# Design review: a nanobody against VacJ

Target, bacterial VacJ: MHEFEKFGFVNRTALAIKPKKPFHDWLQSIEADDYGDYLKDSDVYLLPDYDDIKQMEAWLKKNFDLIFSEQLNQWYVDDSLWPQKRTFKMFNEWFDYWLCTMVSDTQQSQLSK

Starting nanobody (both chains numbered sequentially): QVQLVESGGGLVQAEGSLRLSCLVSGDVPELLIVGWYRQAPGKQREFVARILVNGRLLYADSVRGRFTISKDNSKKTLYLQMGSLQPEDTAVYYCRLDLEPIYWGQGTQVTVSS

Co-folded model of the target and the binder:
């Protein structure tokens, strides 16, 4: 057995999220700038330390608009510019996302906010 | 009463550097979303760099690696460090503050001679 320092785990689950074409079309509808590299970026949201994917899916279905609105707010704080009737169906059309039940930390220092 | 005033523009030789500053005055609690745009004669205003609410930095492809955007909330000041300047960087540069509504500065001329 190798003697390596083990990765710690974080007492959270995670949602990784990436905008899709409808999000970019929305940005273009406000200002026709080239943000092509943005499509390659993802964000990670730490979720409660759920036991399984079903709990995470239930959380997301209930709380998707917290994530949706936070993503919109990154670009425009004026919410009159946001799509107004945001549904879970729309969330699934505007984002690719991945639910991760295990989060491991490669670093020894504590996370900070 | 929010006002944005750019400074630091001027004439510079190709491969030179300039640092633009943008002072925000008025009742602005925080510089959440800020950016630099530019407009060359006869062209539409184009995106140069932005800082999003979460601190993510965005750059137009034409300036990535040469320009650096930053902000100082305590001084209510936005910066653009421009390096390796080329004649095609010649434009009026505008700072921008995204609030409700969006505010623009008056612009500062940057001219890069060959």
């Amino acid at each position: 057995m190798h003697e390596f320092e083990k990765f710690g785990f974080v007492n959270r689950t995670a949602l990784a999220i990436k905008p899709k074409k409808p999000f970019h079309d929305w940005l273009q509808s406000i200002e026709a700038d080239d943000y092509g590299d943005y499509l390659k970026d993802s964000d990670v949201y730490l979720l409660p330390d759920y036991d399984d994917i079903k709990q995470m899916e239930a959380w997301l279905k209930k709380n998707f608009d917290l994530i949706f609105s936070e993503q919109l707010n990154q670009w425009y704080v004026d919410d009159s510019l946001w799509p107004q009737k945001r549904t879970f169906k729309m969330f699934n059309e505007w984002f690719d996302y991945w639910l991760c039940t295990m989060v491991s930390d490669t670093q020894q220092s504590q996370l900070s906010k | 009463q929010v006002q944005l005033v750019e400074s630091g523009g001027g004439l510079v030789q190709a491969e030179g550097s300039l640092r633009l500053s943008c002072l925000v005055s008025g009742d602005v609690p925080e510089l959440l979303i800020v950016g630099w745009y530019r407009q060359a004669p006869g062209k539409q205003r184009e995106f140069v760099a932005r800082i999003l609410v979460n601190g993510r930095l965005l750059y137009a492809d034409s300036v990535r690696g040469r320009f650096t955007i930053s902000k100082d909330n305590s001084k209510k000041t936005l910066y653009l460090q421009m390096g390796s300047l080329q004649p095609e960087d010649t434009a009026v540069y505008y700072c921008r503050l995204d609030l409700e509504p969006i505010y623009w500065g008056q612009g500062t001329q940057v001219t890069v001679s060959s």

Nothing was measured experimentally; all structures and binding effects are computational predictions.

## Candidate 1

For Arg50→Asn, predicted binding weakened relative to the parent, the best design so far. In CDR2, Arg50 had hydrogen-bonded to target Tyr35 and the Trp75 backbone. Asparagine only grazed them, probably for lack of reach.

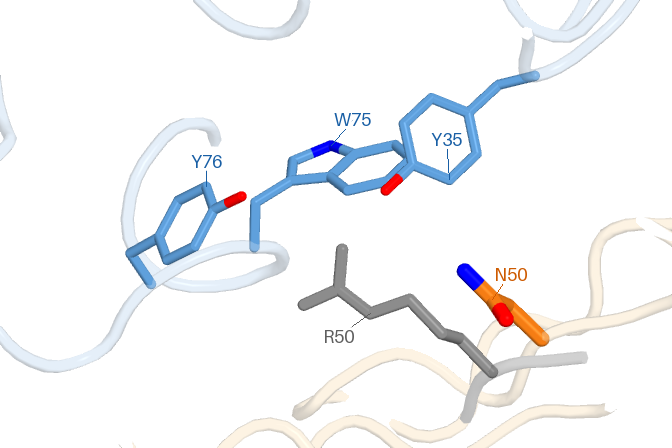
Arg50→Asn beside target Tyr35, Trp75 and Tyr76, with old side chains gray, new ones orange and target residues blue. Each close-up shows one of several predicted models, with close polar atoms joined by dashes; the description keeps to bonds found in a majority of the models.

## Candidate 2

The binder bearing Ile33→Arg + Arg96→Phe + Ile102→Leu was predicted to bind worse than the parent. In CDR1, Ile33 had rested against target Trp75, Tyr76 and Val77; arginine kept only Val77. CDR3 lost Arg96's salt bridge to target Glu31 and Ile102's contact with target Tyr76. Any of these losses could have mattered.

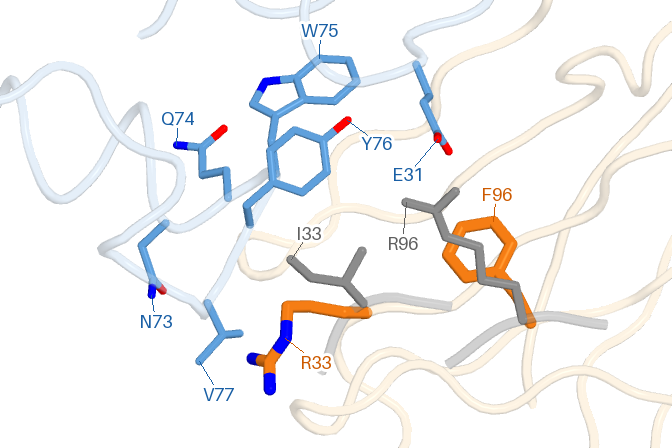
Ile33→Arg + Arg96→Phe with target Glu31 and Asn73 through Val77.

## Candidate 3

Leu52→Asn left predicted binding about where it was. This CDR2 position kept target Gln74 but gave up Trp75, against which binder Arg50 now settled, perhaps compensating. The substitution was not kept.

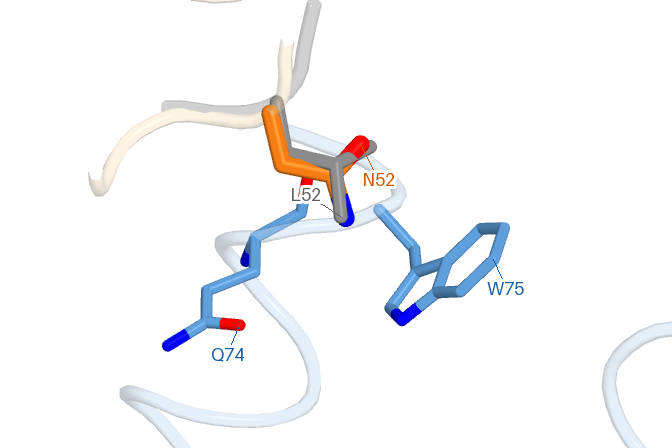
Leu52→Asn with target Gln74 and Trp75.

## Candidate 4

The Leu32→Tyr + Asn54→Asp + Arg96→Asn variant was predicted to bind far less tightly, and could not be placed reliably. In the parent, Leu32 had brushed target Val77, Asn54 had hydrogen-bonded to target Gln74, and Arg96 had paired with target Glu31. Adding an acid and removing a base plausibly suited this acidic surface poorly, though no single cause was isolated.

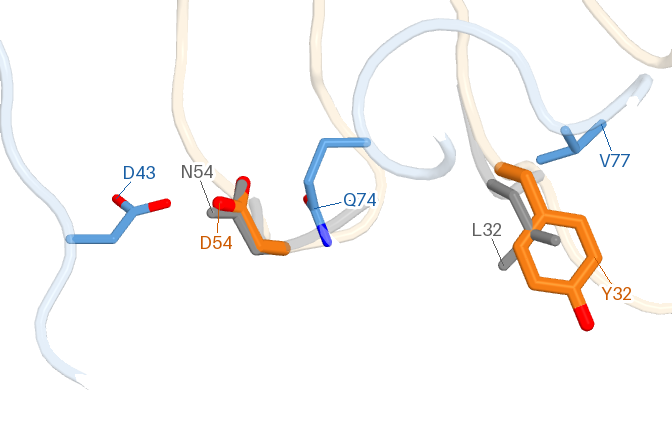
Asn54→Asp + Leu32→Tyr, overlaid on the parent's pose, with target Asp43, Gln74 and Val77.

## Candidate 5

Following Arg50→Ile, the target was expected to be bound less well. Isoleucine lay against target Trp75 but could not make arginine's hydrogen bonds. The binder shifted, and its Ile33 lost target Tyr76 and Val77. Together with candidate 1, this suggested that position 50 needed both length and a hydrogen-bond donor.

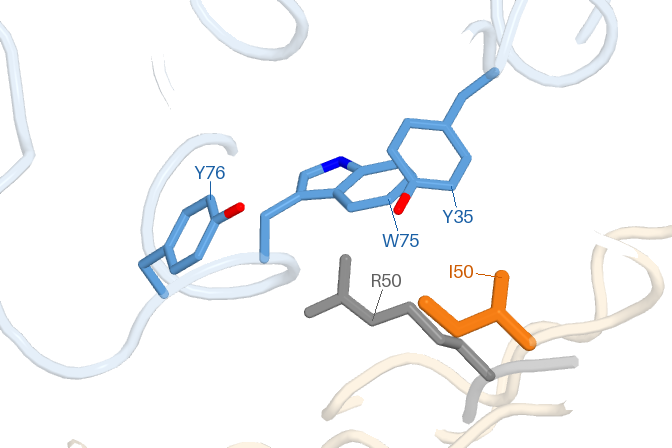
Arg50→Ile with target Tyr35, Trp75 and Tyr76.

## Candidate 6

Glu100→Pro was roughly neutral for predicted binding. In CDR3, Glu100 had touched target Val77 and Asp78, with its negative charge close to Asp78 and Asp79. Proline preserved the packing and removed the like charge, yet that was not enough, and the parent stayed.

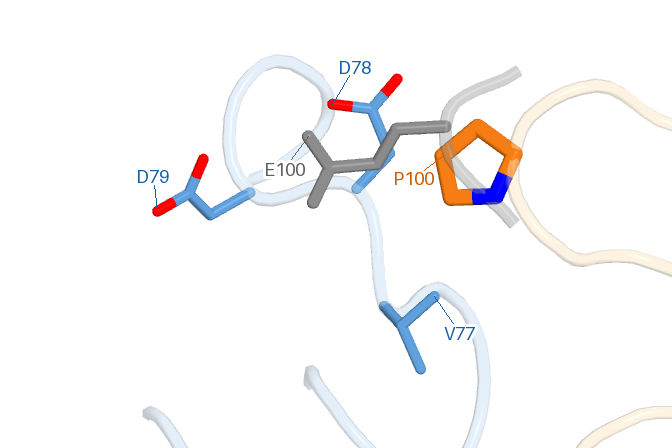
Glu100→Pro with target Val77, Asp78 and Asp79.

## Candidate 7

For Glu100→Lys, predicted binding improved. Lysine gave up target Val77, stayed against Asp78 and formed a salt bridge with Asp79. Since proline had made little difference, the gain probably came from supplying an opposite charge. This became the parent.

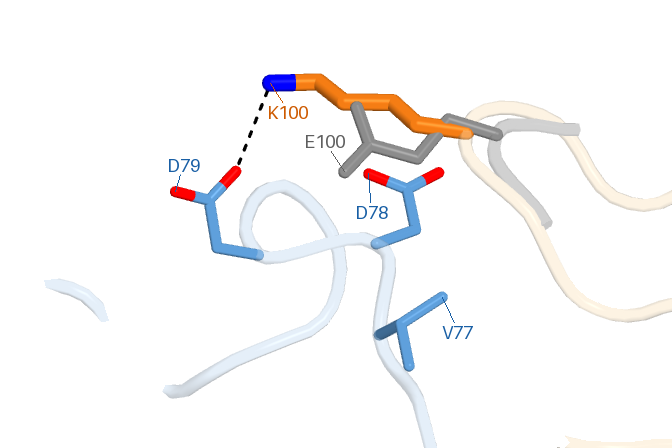
Glu100→Lys with target Val77, Asp78 and Asp79.

## Candidate 8

The binder bearing Arg56→Tyr was predicted to bind far worse, with no dependable binding orientation. In CDR2, Arg56 had formed a salt bridge with target Asp41 and a hydrogen bond to the target's Tyr38 backbone. Uncharged tyrosine could not replace that ion pair, a likely reason.

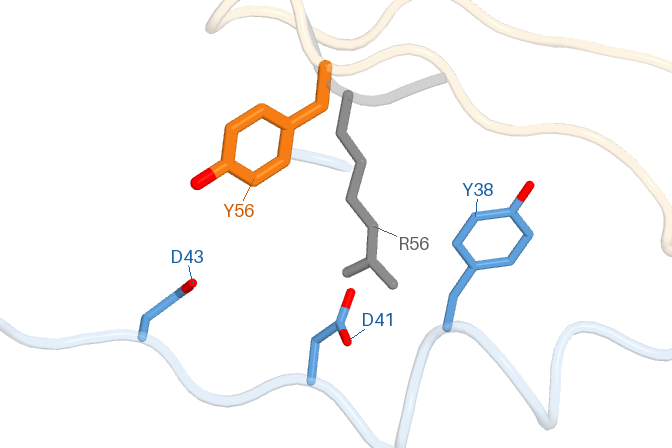
Arg56→Tyr with target Tyr38, Asp41 and Asp43.

## Candidate 9

Arg50→Pro + Leu58→Gln + Asp98→Asn severely impaired predicted binding and left the complex uncertain. Proline removed Arg50's hydrogen-bonding group, while glutamine put a polar amide where CDR2's Leu58 had met target Tyr35, Tyr38 and Trp75. Asp98, in CDR3, had made only glancing contact. Their effects could not be separated.

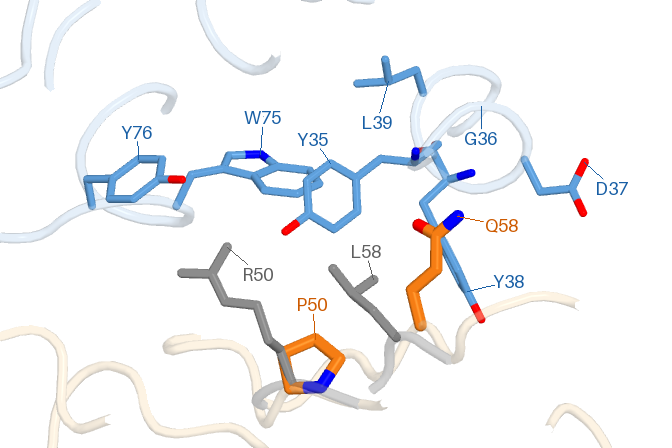
Leu58→Gln + Arg50→Pro, overlaid on the parent's pose, with target Tyr35 through Leu39, Trp75 and Tyr76.

## Candidate 10

The Ile33→Leu + Arg50→Glu + Pro101→Lys variant was predicted to bind far less tightly, and no trustworthy pose emerged. It reshaped the side chain facing target Trp75 through Val77, reversed the charge at position 50, and replaced a CDR3 proline that skimmed target Asp78. Earlier results made the loss of Arg50 a suspect, without proving it.

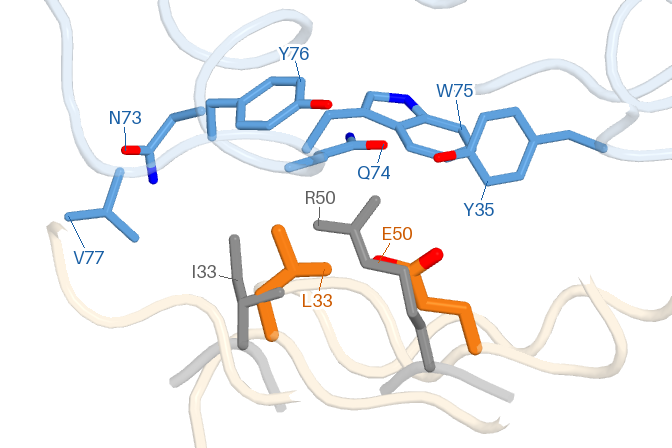
Ile33→Leu + Arg50→Glu with target Tyr35 and Asn73 through Val77.

## Candidate 11

Following Val53→Leu, the target was expected to be bound better. In the parent, this CDR2 valine had touched only target Gln74. Leucine also reached Asn73 and restored a backbone-to-backbone hydrogen bond with Gln74 seen in the starting design. Binder Tyr37 gained a hydrogen bond to target Glu31. The longer side chain probably seated the loop better, and was carried forward.

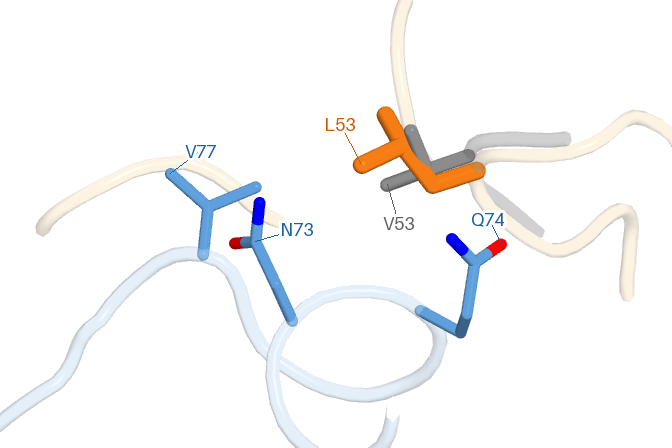
Val53→Leu with target Asn73, Gln74 and Val77.

## Candidate 12

Asp98→Gln was a loss for predicted binding. Where aspartate had hardly engaged, glutamine hydrogen-bonded to the backbone of target Trp75 and Val77 and leaned on Tyr76. However, binder Arg50 lost its bond to that Trp75 backbone, and binder Tyr37 and Phe47 lost bonds to target Glu31 and Asp33. The new contacts may have displaced more valuable ones.

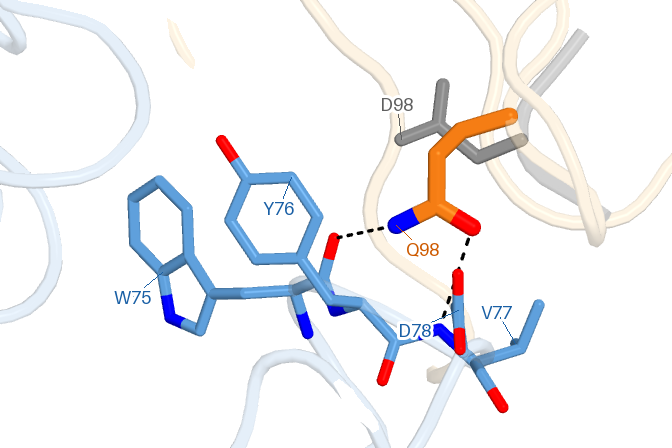
Asp98→Gln with target Trp75 through Asp78.

## Candidate 13

For Leu53→Ser + Asn54→Ser + Leu58→Ile, predicted binding weakened. Ser53 traded packing against target Asn73 for a hydrogen bond to its backbone, and Ser54 lost asparagine's hydrogen bonds to target Gln74. Ile58 kept target Tyr35 and Trp75 and added Tyr38, so the shortened side chains at 53 and 54 seemed the likelier cause.

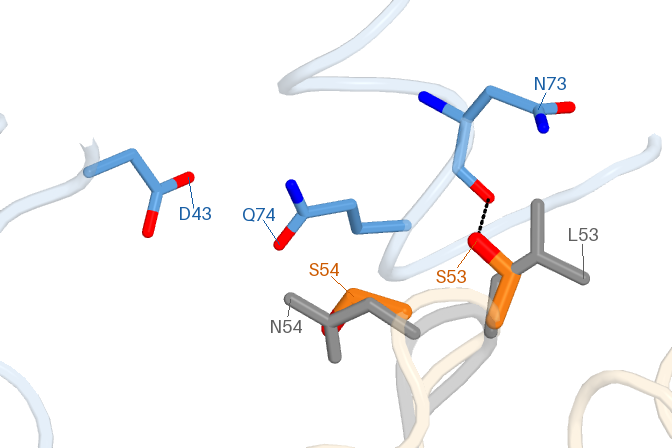
Leu53→Ser + Asn54→Ser with target Asp43, Asn73 and Gln74.

## Candidate 14

The binder bearing Arg56→Ser was predicted to bind far worse, and its position on the target was unresolved. In this parent, Arg56 had formed salt bridges with target Asp41 and Asp43. Small serine fared as poorly as bulky tyrosine, pointing to the missing charge.

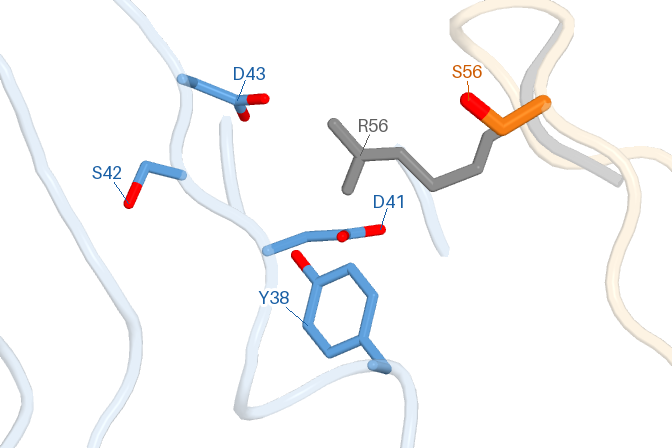
Arg56→Ser, overlaid on the parent's pose, with target Tyr38, Asp41, Ser42 and Asp43.

## Candidate 15

Leu53→Lys + Leu58→Ile + Pro101→Glu improved predicted binding, and all were carried forward. Lys53 preserved the packing with target Asn73 and Gln74 and the backbone bond to Gln74. Ile58 still met target Tyr35 and Trp75, while Glu101 had no lasting partner. Binder Leu52 gained contact with target Gln74, but binder Tyr37 and Ile102 lost target Glu31 and Tyr76. These exchanges did not clearly explain the gain or single out a substitution.

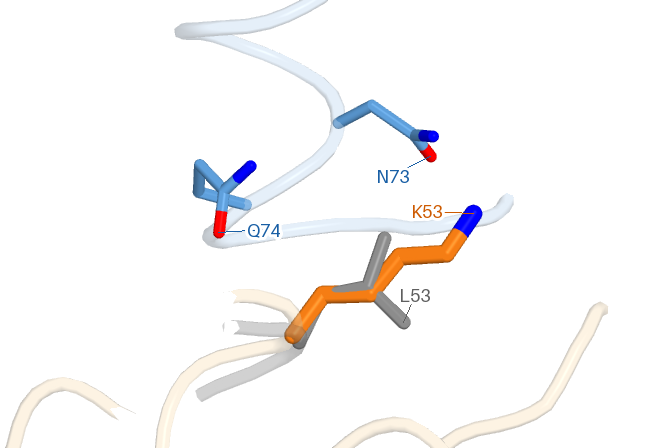
Leu53→Lys with target Asn73 and Gln74.

## Candidate 16

The Leu99→Arg variant was predicted to bind far less tightly. This CDR3 leucine had only brushed target Val77; arginine brushed Val77 and Asp78 without forming a salt bridge, and binder Lys100 lost its contact with Asp78. Such small changes did not account for so large a drop, but added positive charge was evidently no general remedy.

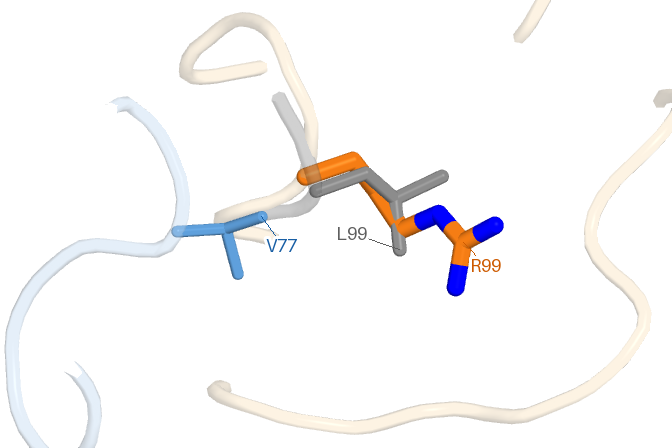
Leu99→Arg with target Val77.

## Candidate 17

Following Arg56→Phe, the target was expected to be bound far worse. Phenylalanine still lay against target Asp41, but the salt bridges to Asp41 and Asp43 and the hydrogen bond to the target's Ser42 backbone disappeared. As with tyrosine and serine, the absent positive charge was the likely cause.

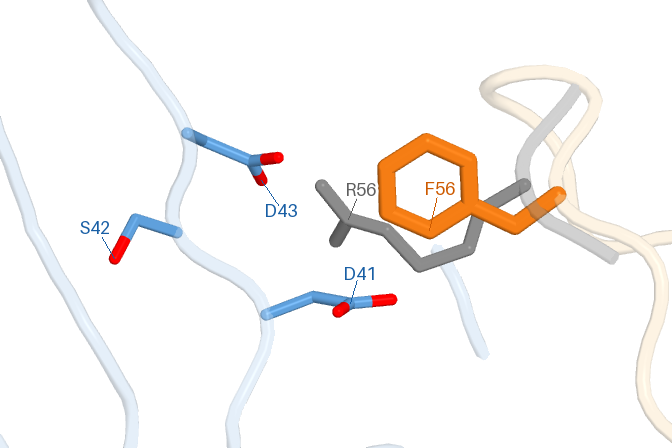
Arg56→Phe with target Asp41, Ser42 and Asp43.

## Candidate 18

Arg50→Tyr + Leu52→Ile + Leu99→Tyr was a large loss for predicted binding, yielding no credible complex. In the parent, Arg50 had bonded to the target's Trp75 backbone, Leu52 had covered target Gln74 and Trp75, and Leu99 had grazed target Val77. Positions 50 and 99 had each proved sensitive alone, so either could have contributed.

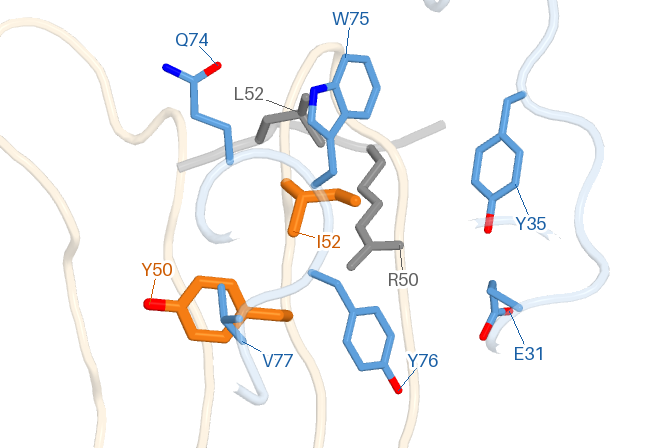
Leu52→Ile + Arg50→Tyr with target Glu31, Tyr35 and Gln74 through Val77.

## Candidate 19

For Arg96→Lys, predicted binding weakened. Lysine retained the salt bridge to target Glu31, so the contacts offered no explanation. Arginine's broader guanidinium group may have fitted better.

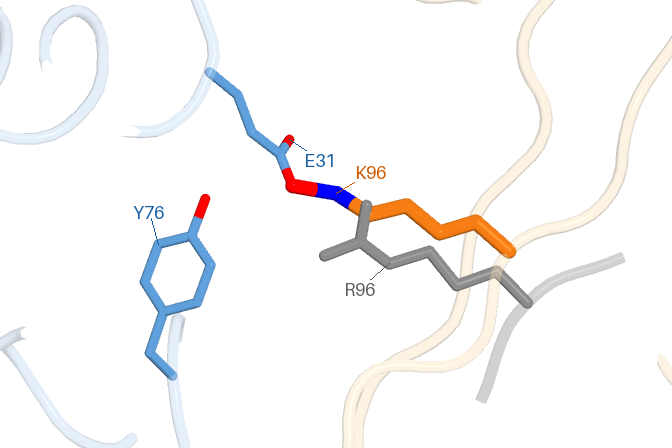
Arg96→Lys with target Glu31 and Tyr76.

## The best design and what the predictions favored

Candidate 15 was best overall, carrying Val53→Lys + Leu58→Ile + Glu100→Lys + Pro101→Glu relative to the start. Its predicted binding was far better, and its interface was modelled with confidence.

Final sequence: QVQLVESGGGLVQAEGSLRLSCLVSGDVPELLIVGWYRQAPGKQREFVARILKNGRLIYADSVRGRFTISKDNSKKTLYLQMGSLQPEDTAVYYCRLDLKEIYWGQGTQVTVSS

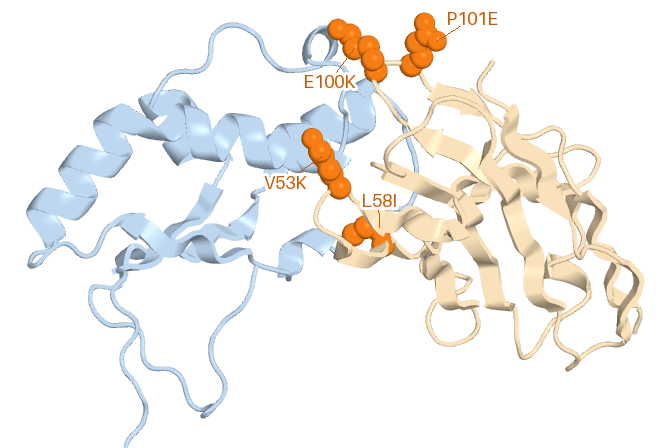
The final complex, with the target pale blue, the binder pale orange and side chains that differ from the start as orange spheres.

The predictions favored well-placed positive charges against VacJ's acidic residues. Binder Arg56, facing target Asp41 and Asp43, was the clearest case, as every replacement brought a large predicted loss. Arginine was also preferred at 96, opposite target Glu31, and at 50, bonded to the target's Trp75 backbone. Lysine was favored at 100 beside target Asp78, although its salt bridge to Asp79 was absent from the final model. Framework Arg64 paired with target Asp37 but was never varied.

The other main surface was the target's Asn73 to Val77 stretch, together with Tyr35. The best design covered its aromatic residues with hydrophobic side chains at binder positions 33, 47, 52 and 58, though 52 tolerated asparagine. A long side chain at 53, leucine or lysine, reached target Asn73, while binder Asn54 hydrogen-bonded to target Gln74. Evidence for 33, 54 and 58 came only from combined substitutions, and 47 was untested.

The predictions argued against replacing Arg50, Arg56 or Arg96, shortening 53 and 54 together, or introducing Gln98 or Arg99, even where a substitution added contacts of its own.